# Interface variants of an antibody Fv against a CFEM domain-containing protein

The target was a CFEM domain-containing protein from Sordariomycetes: MQFKTVLVALVAAVASAQDISKIPICAISCFLNNTSGTGCSSVFDFKCLCGNAPYFGRVQACATTACSAADQAKTLAWAKGTCSSVGVPLPE

The starting Fv, numbered sequentially along each chain, was: VH: QVQLVQSGAEVKKPGASVKVSCKAFGYTFRYLYMHWVRQAPGQGLEWVGWIAIKNGKTRYAQKFQGRVTMTRDTSISTAYMELSRLRSDDTAVYYCARAYLIQIRILDSWGQGTMVTVSS VL: DIQMTQSPSSVSASVGDRVTIACQASQYISNKLNWYQQRPGKAPQLLIYAADSLDSGVPSRFSGSGSGTDFTLTINSLQPEDFATYYCQQSYSNPVTFGGGTKLEIK

Co-folded model of the target and the binder:
Amino acid sequence: MQFKTVLVALVAAVASAQDISKIPICAISCFLNNTSGTGCSSVFDFKCLCGNAPYFGRVQACATTACSAADQAKTLAWAKGTCSSVGVPLPE
Amino acid sequence: QVQLVQSGAEVKKPGASVKVSCKAFGYTFRYLYMHWVRQAPGQGLEWVGWIAIKNGKTRYAQKFQGRVTMTRDTSISTAYMELSRLRSDDTAVYYCARAYLIQIRILDSWGQGTMVTVSS
Amino acid sequence: DIQMTQSPSSVSASVGDRVTIACQASQYISNKLNWYQQRPGKAPQLLIYAADSLDSGVPSRFSGSGSGTDFTLTINSLQPEDFATYYCQQSYSNPVTFGGGTKLEIK
Repeated sequence: MQFKTVLVALVAAVASAQDISKIPICAISCFLNNTSGTGCSSVFDFKCLCGNAPYFGRVQACATTACSAADQAKTLAWAKGTCSSVGVPLPE
Repeated sequence: QVQLVQSGAEVKKPGASVKVSCKAFGYTFRYLYMHWVRQAPGQGLEWVGWIAIKNGKTRYAQKFQGRVTMTRDTSISTAYMELSRLRSDDTAVYYCARAYLIQIRILDSWGQGTMVTVSS
Repeated sequence: DIQMTQSPSSVSASVGDRVTIACQASQYISNKLNWYQQRPGKAPQLLIYAADSLDSGVPSRFSGSGSGTDFTLTINSLQPEDFATYYCQQSYSNPVTFGGGTKLEIK
């Protein structure tokens, strides 16, 4: 029972993470405002951004103050799904 | 807190123009799409258009094409909407509302509104 | 242009009731449907985006559902502060379009 529930929740979280409209709004400014020093050419350049661990550290820190715990989890799931889809997965 | 603060109420005669301002506080202005939405007394919401703050690109609803101009001044984090050749049916509250670059049509914060009254 | 049709145009309900508001798009819009609350004399406020995602700080008694063309806003256990007009809005394409609104009156 519990393993099936966890699997369903993980699948739903991964599916919602890849839809740009599903990024928690509280976190959008965290993604946009922390690109300084990344050397990436655009805020849409996830292939570049996903390779920048300090960037995601800043995003995570920003989200800790800007988002609820539930929205922090959704933000992390979205980031992991997106970085996997561009071939530069975030570390576990 | 993020906040959009609009200029004060305006009373205009038919044929005049009005320019409404919307100042953004508490976030990075250059990544915004600023929308303008109006509401005539007792009526619903009507989209006027948007301006992309980064590059100044605009989109207007067809009924306002040729009468509306949206601009911004990034040095003071302010967007503007100017409506010309005013008619009595332009009487409405005009709202600015922001969207972020990635979700450009989700209006997650609204100004307090600016009443524009057009009367003879 | 995508037309958005809301129903009902008004509803009266009591505190504690469950209220459901429908919104229909004239063509497919995926999950690109947002809900706004406008209290009398105030600016609209975002409640729900992407059909079913609650904006930050929105009470859990609000929920959204739907996809494609048919969408629903539900308020469970209606409270006095929920007296307002509710608008749906498609975020799928330009021009941005709103439903005609649903006025919720508390008996």

All structures were computed, and each effect came from comparing predicted interfaces rather than from measurement.

## VH Thr28Gln/VL Asp52Glu

With the starting Fv as the template, VH Thr28Gln/VL Asp52Glu was predicted to be strongly deleterious. VH Thr28 had hydrogen-bonded to target Asn33, and VL Asp52 had formed a salt bridge with target Lys22. Longer side chains may have overshot these partners, but the mutant could not be placed reliably.

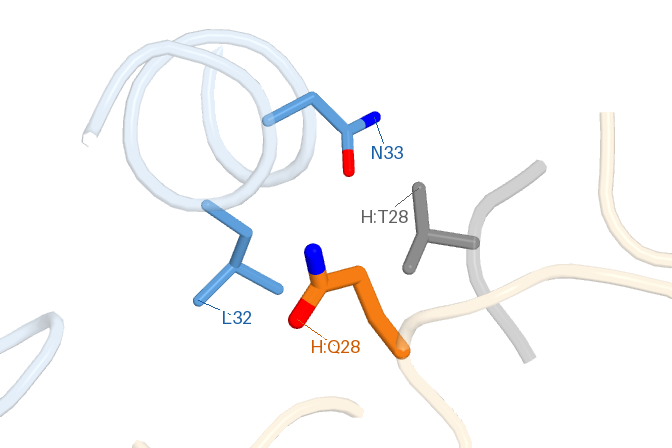
VH Thr28Gln beside target Leu32 and Asn33, with the old side chain gray, the new one orange and target residues blue. Dashes in these pictures mark polar contacts in a single prediction; some don't hold up in repeat predictions, and the text doesn't count them.

## VH Leu101Met/Gln103Gly

The predicted effect of VH Leu101Met/Gln103Gly, in CDR-H3, was strongly negative. The leucine had rested on target Phe44, while the glutamine had hydrogen-bonded to the backbone of target Ile20, Ser21 and Ile23. Glycine cannot supply side-chain bonds, which may explain why no dependable complex emerged.

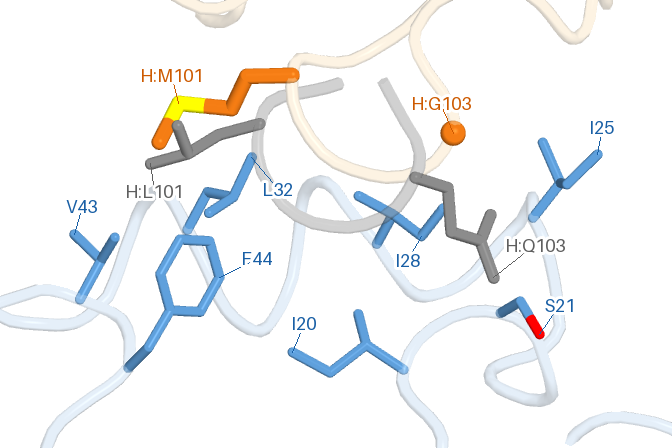
VH Leu101Met/Gln103Gly near target Ile20, Ser21 and Phe44.

## VH Asp108Glu/VL Tyr49Pro

VH Asp108Glu/VL Tyr49Pro was expected to be a much weaker binder. Both original residues had contacted target Ile25, and the framework tyrosine had also hydrogen-bonded to its backbone. Proline removed the phenol group and may have distorted the framework, although the mutant's geometry was uncertain.

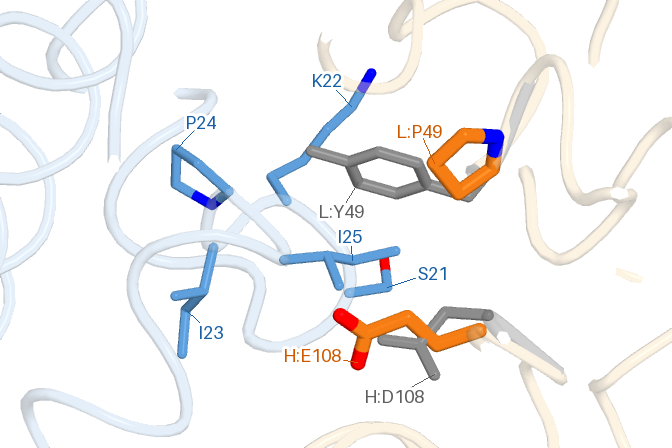
VH Asp108Glu/VL Tyr49Pro, overlaid on the template pose, near target Pro24 and Ile25.

## VH Thr28Asn/Asp108Trp

VH Thr28Asn/Asp108Trp had a large negative predicted effect. It replaced the threonine bonded to target Asn33 and put a bulky indole where aspartate had met target Ile25. Without a trustworthy pose, the contacts could not explain the loss.

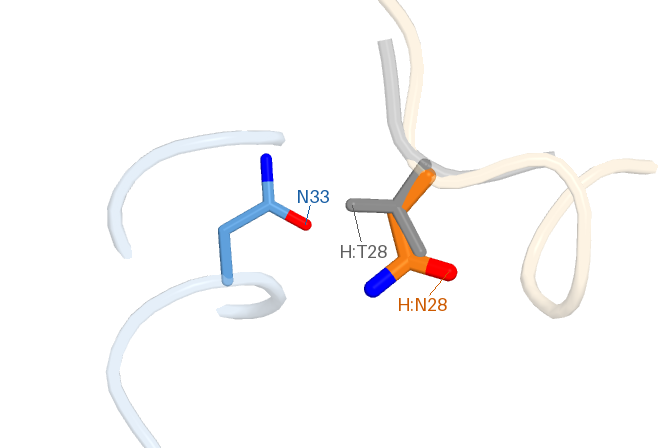
VH Thr28Asn, superimposed on the template pose, beside target Asn33.

## VH Thr28Ile/Tyr100Gly

VH Thr28Ile/Tyr100Gly was predicted to be highly deleterious. Isoleucine lacked the hydroxyl for bonding to target Asn33, and glycine removed a ring that had covered target Ile28, Ser29 and Leu32. Either loss could have left the binding mode unresolved.

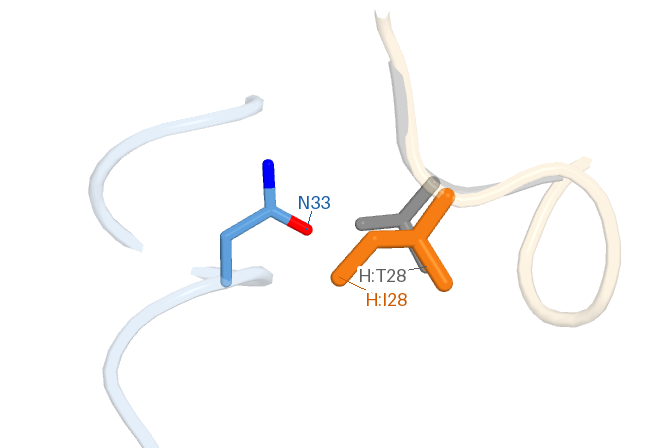
VH Thr28Ile, overlaid on the template pose, beside target Asn33.

## VH Tyr31Phe/VL Ser53Gly

Much weaker binding was expected for VH Tyr31Phe/VL Ser53Gly. The CDR-H1 tyrosine had lain against target Leu32 and Val43, and the CDR-L2 serine had hydrogen-bonded to target Lys22. Each change removed a hydroxyl, but the poorly defined complex did not reveal which mattered.

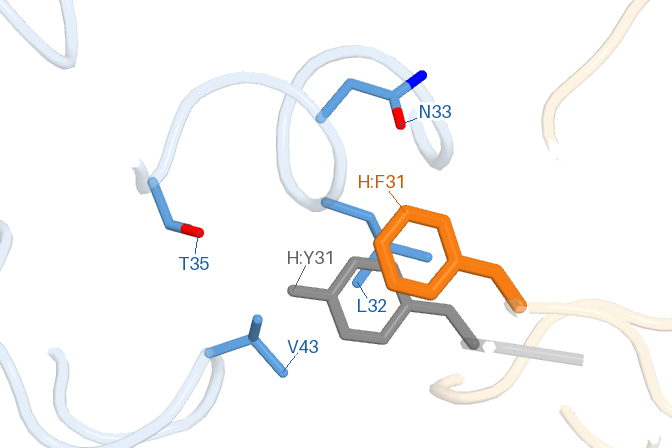
VH Tyr31Phe near target Leu32, Asn33 and Val43.

## VH Tyr100Ala

Alone, VH Tyr100Ala was predicted to be strongly deleterious, and it yielded no reliable pose. A methyl group probably could not cover the helical surface of target Ile28, Ser29 and Leu32 as the broad aromatic ring had.

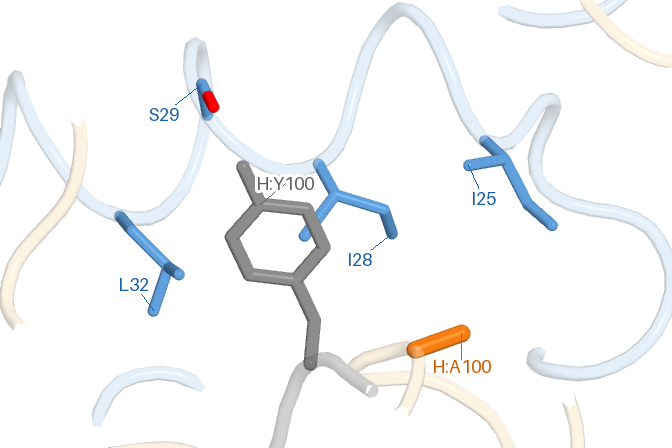
VH Tyr100Ala with target Ile25, Ile28, Ser29 and Leu32.

## VH Ile102Tyr

VH Ile102Tyr was predicted to be strongly beneficial and became the template. The CDR-H3 isoleucine had contacted target Ile20, Leu32 and Phe44. Tyrosine kept these partners, reached target Ile23, Val43 and Phe46, and hydrogen-bonded to the Val43 backbone. The larger ring apparently filled a hydrophobic hollow while its hydroxyl found a polar partner.

Nearby, VH Leu101 gained contact with target Leu32, whereas VH Gln103 and VL Ala50 lost their packing against target Ile20 and Lys22, respectively.

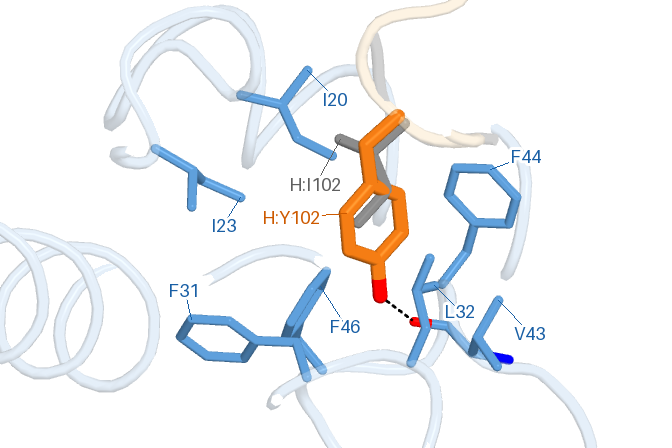
VH Ile102Tyr among target Ile20, Ile23, Leu32, Val43, Phe44 and Phe46.

## VH Leu101Phe/VL Lys32Tyr

Against the new template, the predicted effect of VH Leu101Phe/VL Lys32Tyr was strongly negative. The leucine had touched target Leu32 and Phe44, and the CDR-L1 lysine had formed a salt bridge with target Asp19 and a hydrogen bond with target Ser21. Lost charge or added bulk may have been responsible, though the mutant's placement was uncertain.

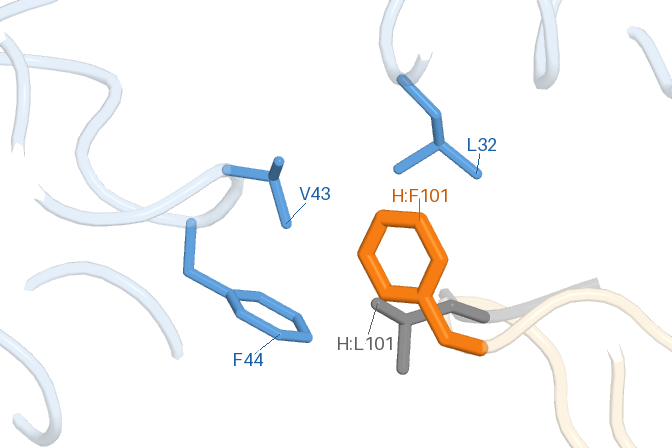
VH Leu101Phe, overlaid on the template pose, near target Leu32, Val43 and Phe44.

## VH Gln103Leu/VL Asn31Gln

VH Gln103Leu/VL Asn31Gln was expected to be a weaker binder. Leucine nestled against target Ser21, Ile23 and Ile28 but could not reproduce the glutamine's hydrogen bonds to the target backbone. VL Gln31 gave up the bond to target Asp19 and only grazed target Lys22, to which VL Ser53 no longer bonded. Gains elsewhere, including a bond from VL Tyr49 to the target Ile23 backbone, apparently did not compensate.

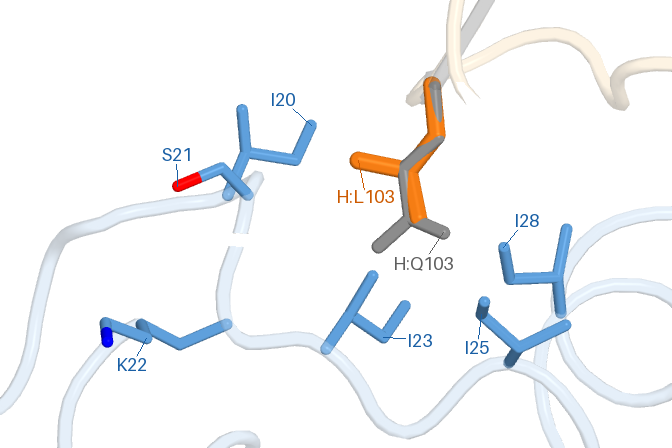
VH Gln103Leu with target Ile20, Ser21, Ile23 and Ile28.

## VL Ala50Tyr

A large negative effect was predicted for VL Ala50Tyr. This CDR-L2 alanine had sat directly against target Ser21, probably leaving no room for a ring, although no credible complex was available to confirm a clash.

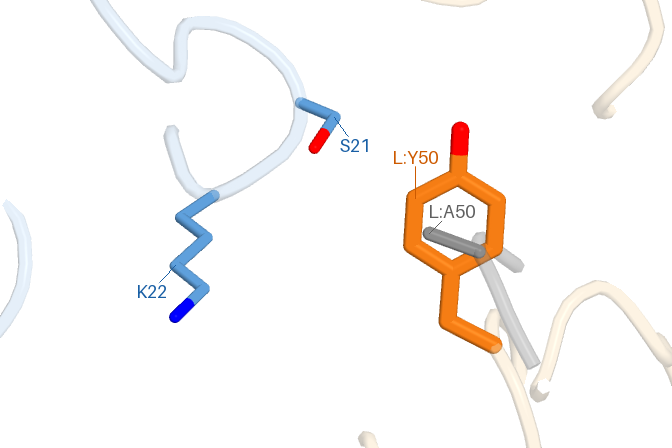
VL Ala50Tyr beside target Ser21 and Lys22.

## VH Tyr31Asp/VL Tyr49His

VH Tyr31Asp/VL Tyr49His was predicted to be highly deleterious, with no well-defined pose. Aspartate introduced charge where tyrosine had met the nonpolar target Leu32 and Val43. Histidine may have been too short to preserve the packing and backbone bond at target Ile25.

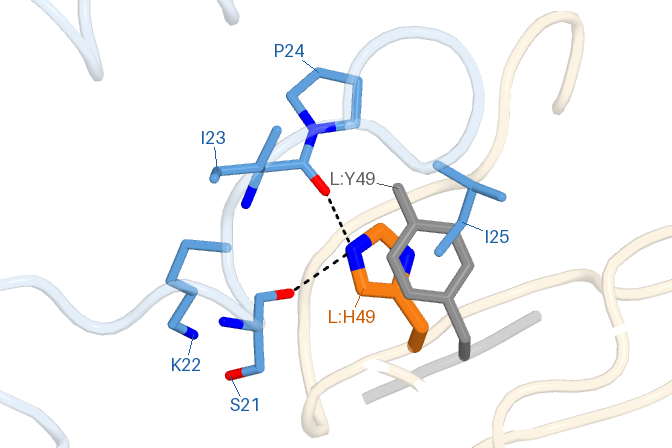
VL Tyr49His near target Ile23, Pro24 and Ile25.

## VH Tyr102Phe/VL Asn31Asp

The predicted effect of VH Tyr102Phe/VL Asn31Asp was negative. Phenylalanine retained the hydrophobic contacts and added target Ile28, but lost the bond to the target Val43 backbone. VL Asp31 paired with target Lys22 instead of target Asp19, which presumably repelled it. VL Ser53 also lost its bond to target Lys22, and VL Ala50 its contact with target Ser21, so the missing hydroxyl was only one possible cause.

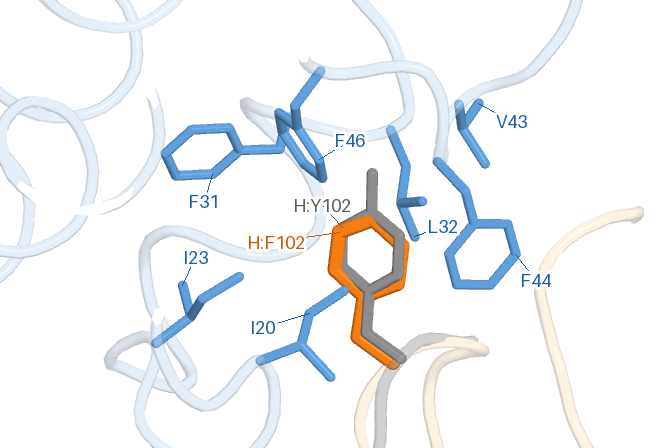
VH Tyr102Phe among target Ile20, Leu32, Val43, Phe44 and Phe46.

## VH Leu101His/VL Tyr49Gly

VH Leu101His/VL Tyr49Gly was expected to bind far more weakly. A polar ring replaced the leucine beside target Leu32 and Phe44, and glycine removed the side chain that had held target Ile25. Both changes plausibly eroded hydrophobic packing, but the mutant could not be positioned with confidence.

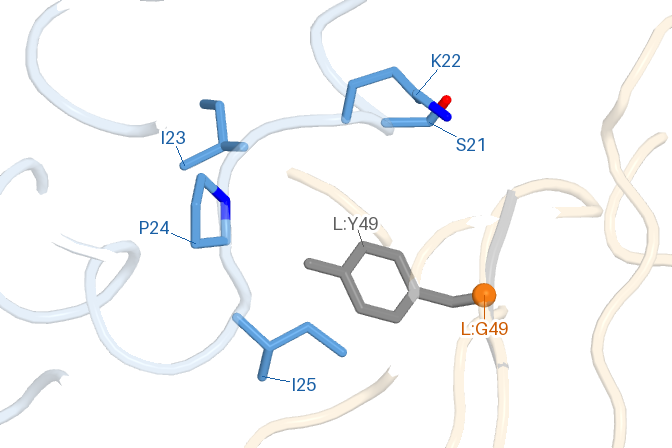
VL Tyr49Gly, superimposed on the template pose, near target Pro24 and Ile25.

## VL Ser53Asp/Asp55Tyr

VL Ser53Asp/Asp55Tyr was predicted to be beneficial, and both CDR-L2 changes entered the template. Where serine had hydrogen-bonded to target Lys22, aspartate lay against that lysine and formed salt bridges with it and with target Lys74. VL Asp55 had only skimmed target Ile25, whereas tyrosine packed against it. Either charge pairing or better burial of the isoleucine could have contributed, as the changes were not tested separately.

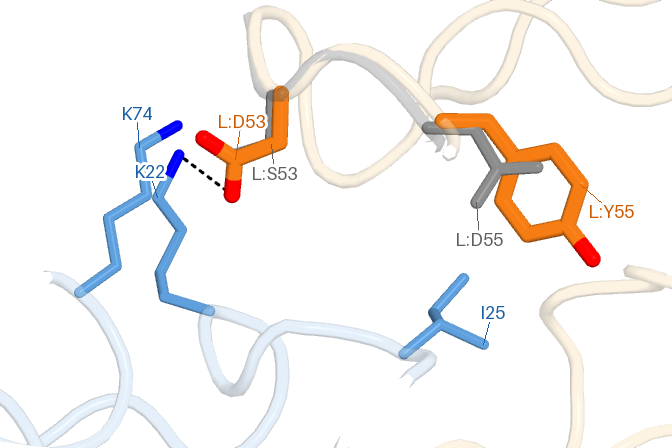
VL Ser53Asp/Asp55Tyr with target Lys22, Ile25 and Lys74.

## VH Asp108His/VL Lys32Tyr

For VH Asp108His/VL Lys32Tyr, the predicted effect was strongly negative. Histidine kept the contact with target Ile25, which VH Tyr100 now also reached. VL Tyr32 still touched target Ser21 but lacked the lysine's hydrogen bond to it and the salt bridge to target Asp19. Both mutants carrying VL Lys32Tyr fared badly, suggesting that these polar interactions mattered, although neither isolated the change.

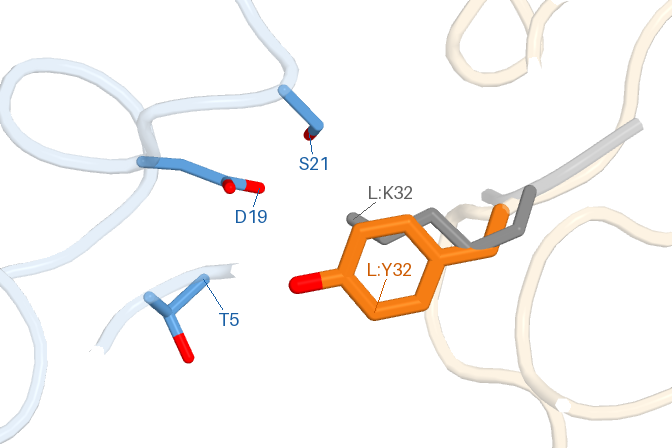
VL Lys32Tyr near target Asp19 and Ser21.

## VH Leu101Ile/Asp108Phe

VH Leu101Ile/Asp108Phe was expected to be a stronger binder and was carried forward. Isoleucine preserved the contacts with target Leu32 and Phe44, and phenylalanine replaced a carboxylate against target Ile25. Relative to the template, VH Tyr100 gained packing against target Ile25 and Leu32, and VH Tyr102 against target Ile28. The pair may have improved the hydrophobic fit of CDR-H3 as a whole, but neither change could be credited alone.

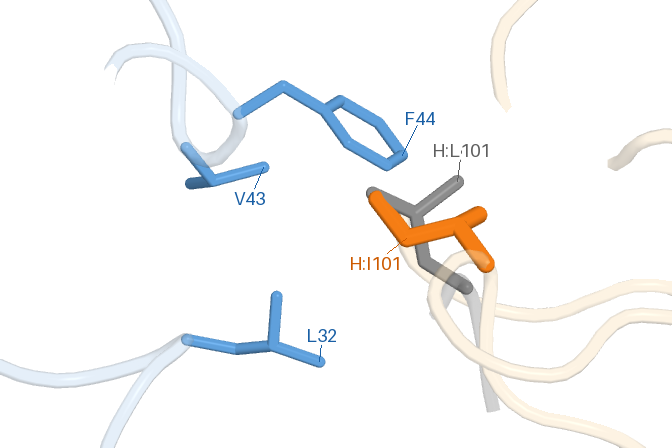
VH Leu101Ile beside target Leu32, Val43 and Phe44.

## The preferred Fv and the target's requirements

The best design combined VH Leu101Ile/Ile102Tyr/Asp108Phe with VL Ser53Asp/Asp55Tyr. Its interface was modelled confidently, and it was expected to be a much stronger binder than the starting Fv.

Its sequence was: VH: QVQLVQSGAEVKKPGASVKVSCKAFGYTFRYLYMHWVRQAPGQGLEWVGWIAIKNGKTRYAQKFQGRVTMTRDTSISTAYMELSRLRSDDTAVYYCARAYIYQIRILFSWGQGTMVTVSS VL: DIQMTQSPSSVSASVGDRVTIACQASQYISNKLNWYQQRPGKAPQLLIYAADDLYSGVPSRFSGSGSGTDFTLTINSLQPEDFATYYCQQSYSNPVTFGGGTKLEIK

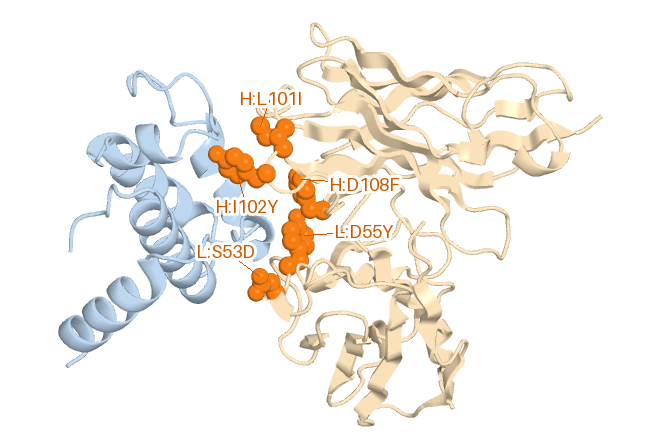
The final complex, with the target pale blue, the Fv pale orange and side chains differing from the start as orange spheres.

The predictions favored a largely hydrophobic CDR-H3. The clearest evidence, from single changes, supported tyrosine at VH 100 over the target helix and at VH 102 in the hollow lined by target Ile20, Leu32, Val43 and Phe46. Paired changes suggested a branched aliphatic residue at VH 101, tyrosine at VH 31, and aromatic cover for target Ile25 from VH Phe108, VL Tyr49 and VL Tyr55.

Around this core, the favored designs offered VH Gln103 to the target backbone, VL Asn31 and VL Lys32 to target Asp19, and aspartates at VL 52 and 53 to target Lys22, the latter also reaching target Lys74. The predictions argued against truncating VH Tyr100, placing a bulky ring at VL 50 and, less directly, sacrificing backbone hydrogen bonds or salt bridges for nonpolar contact.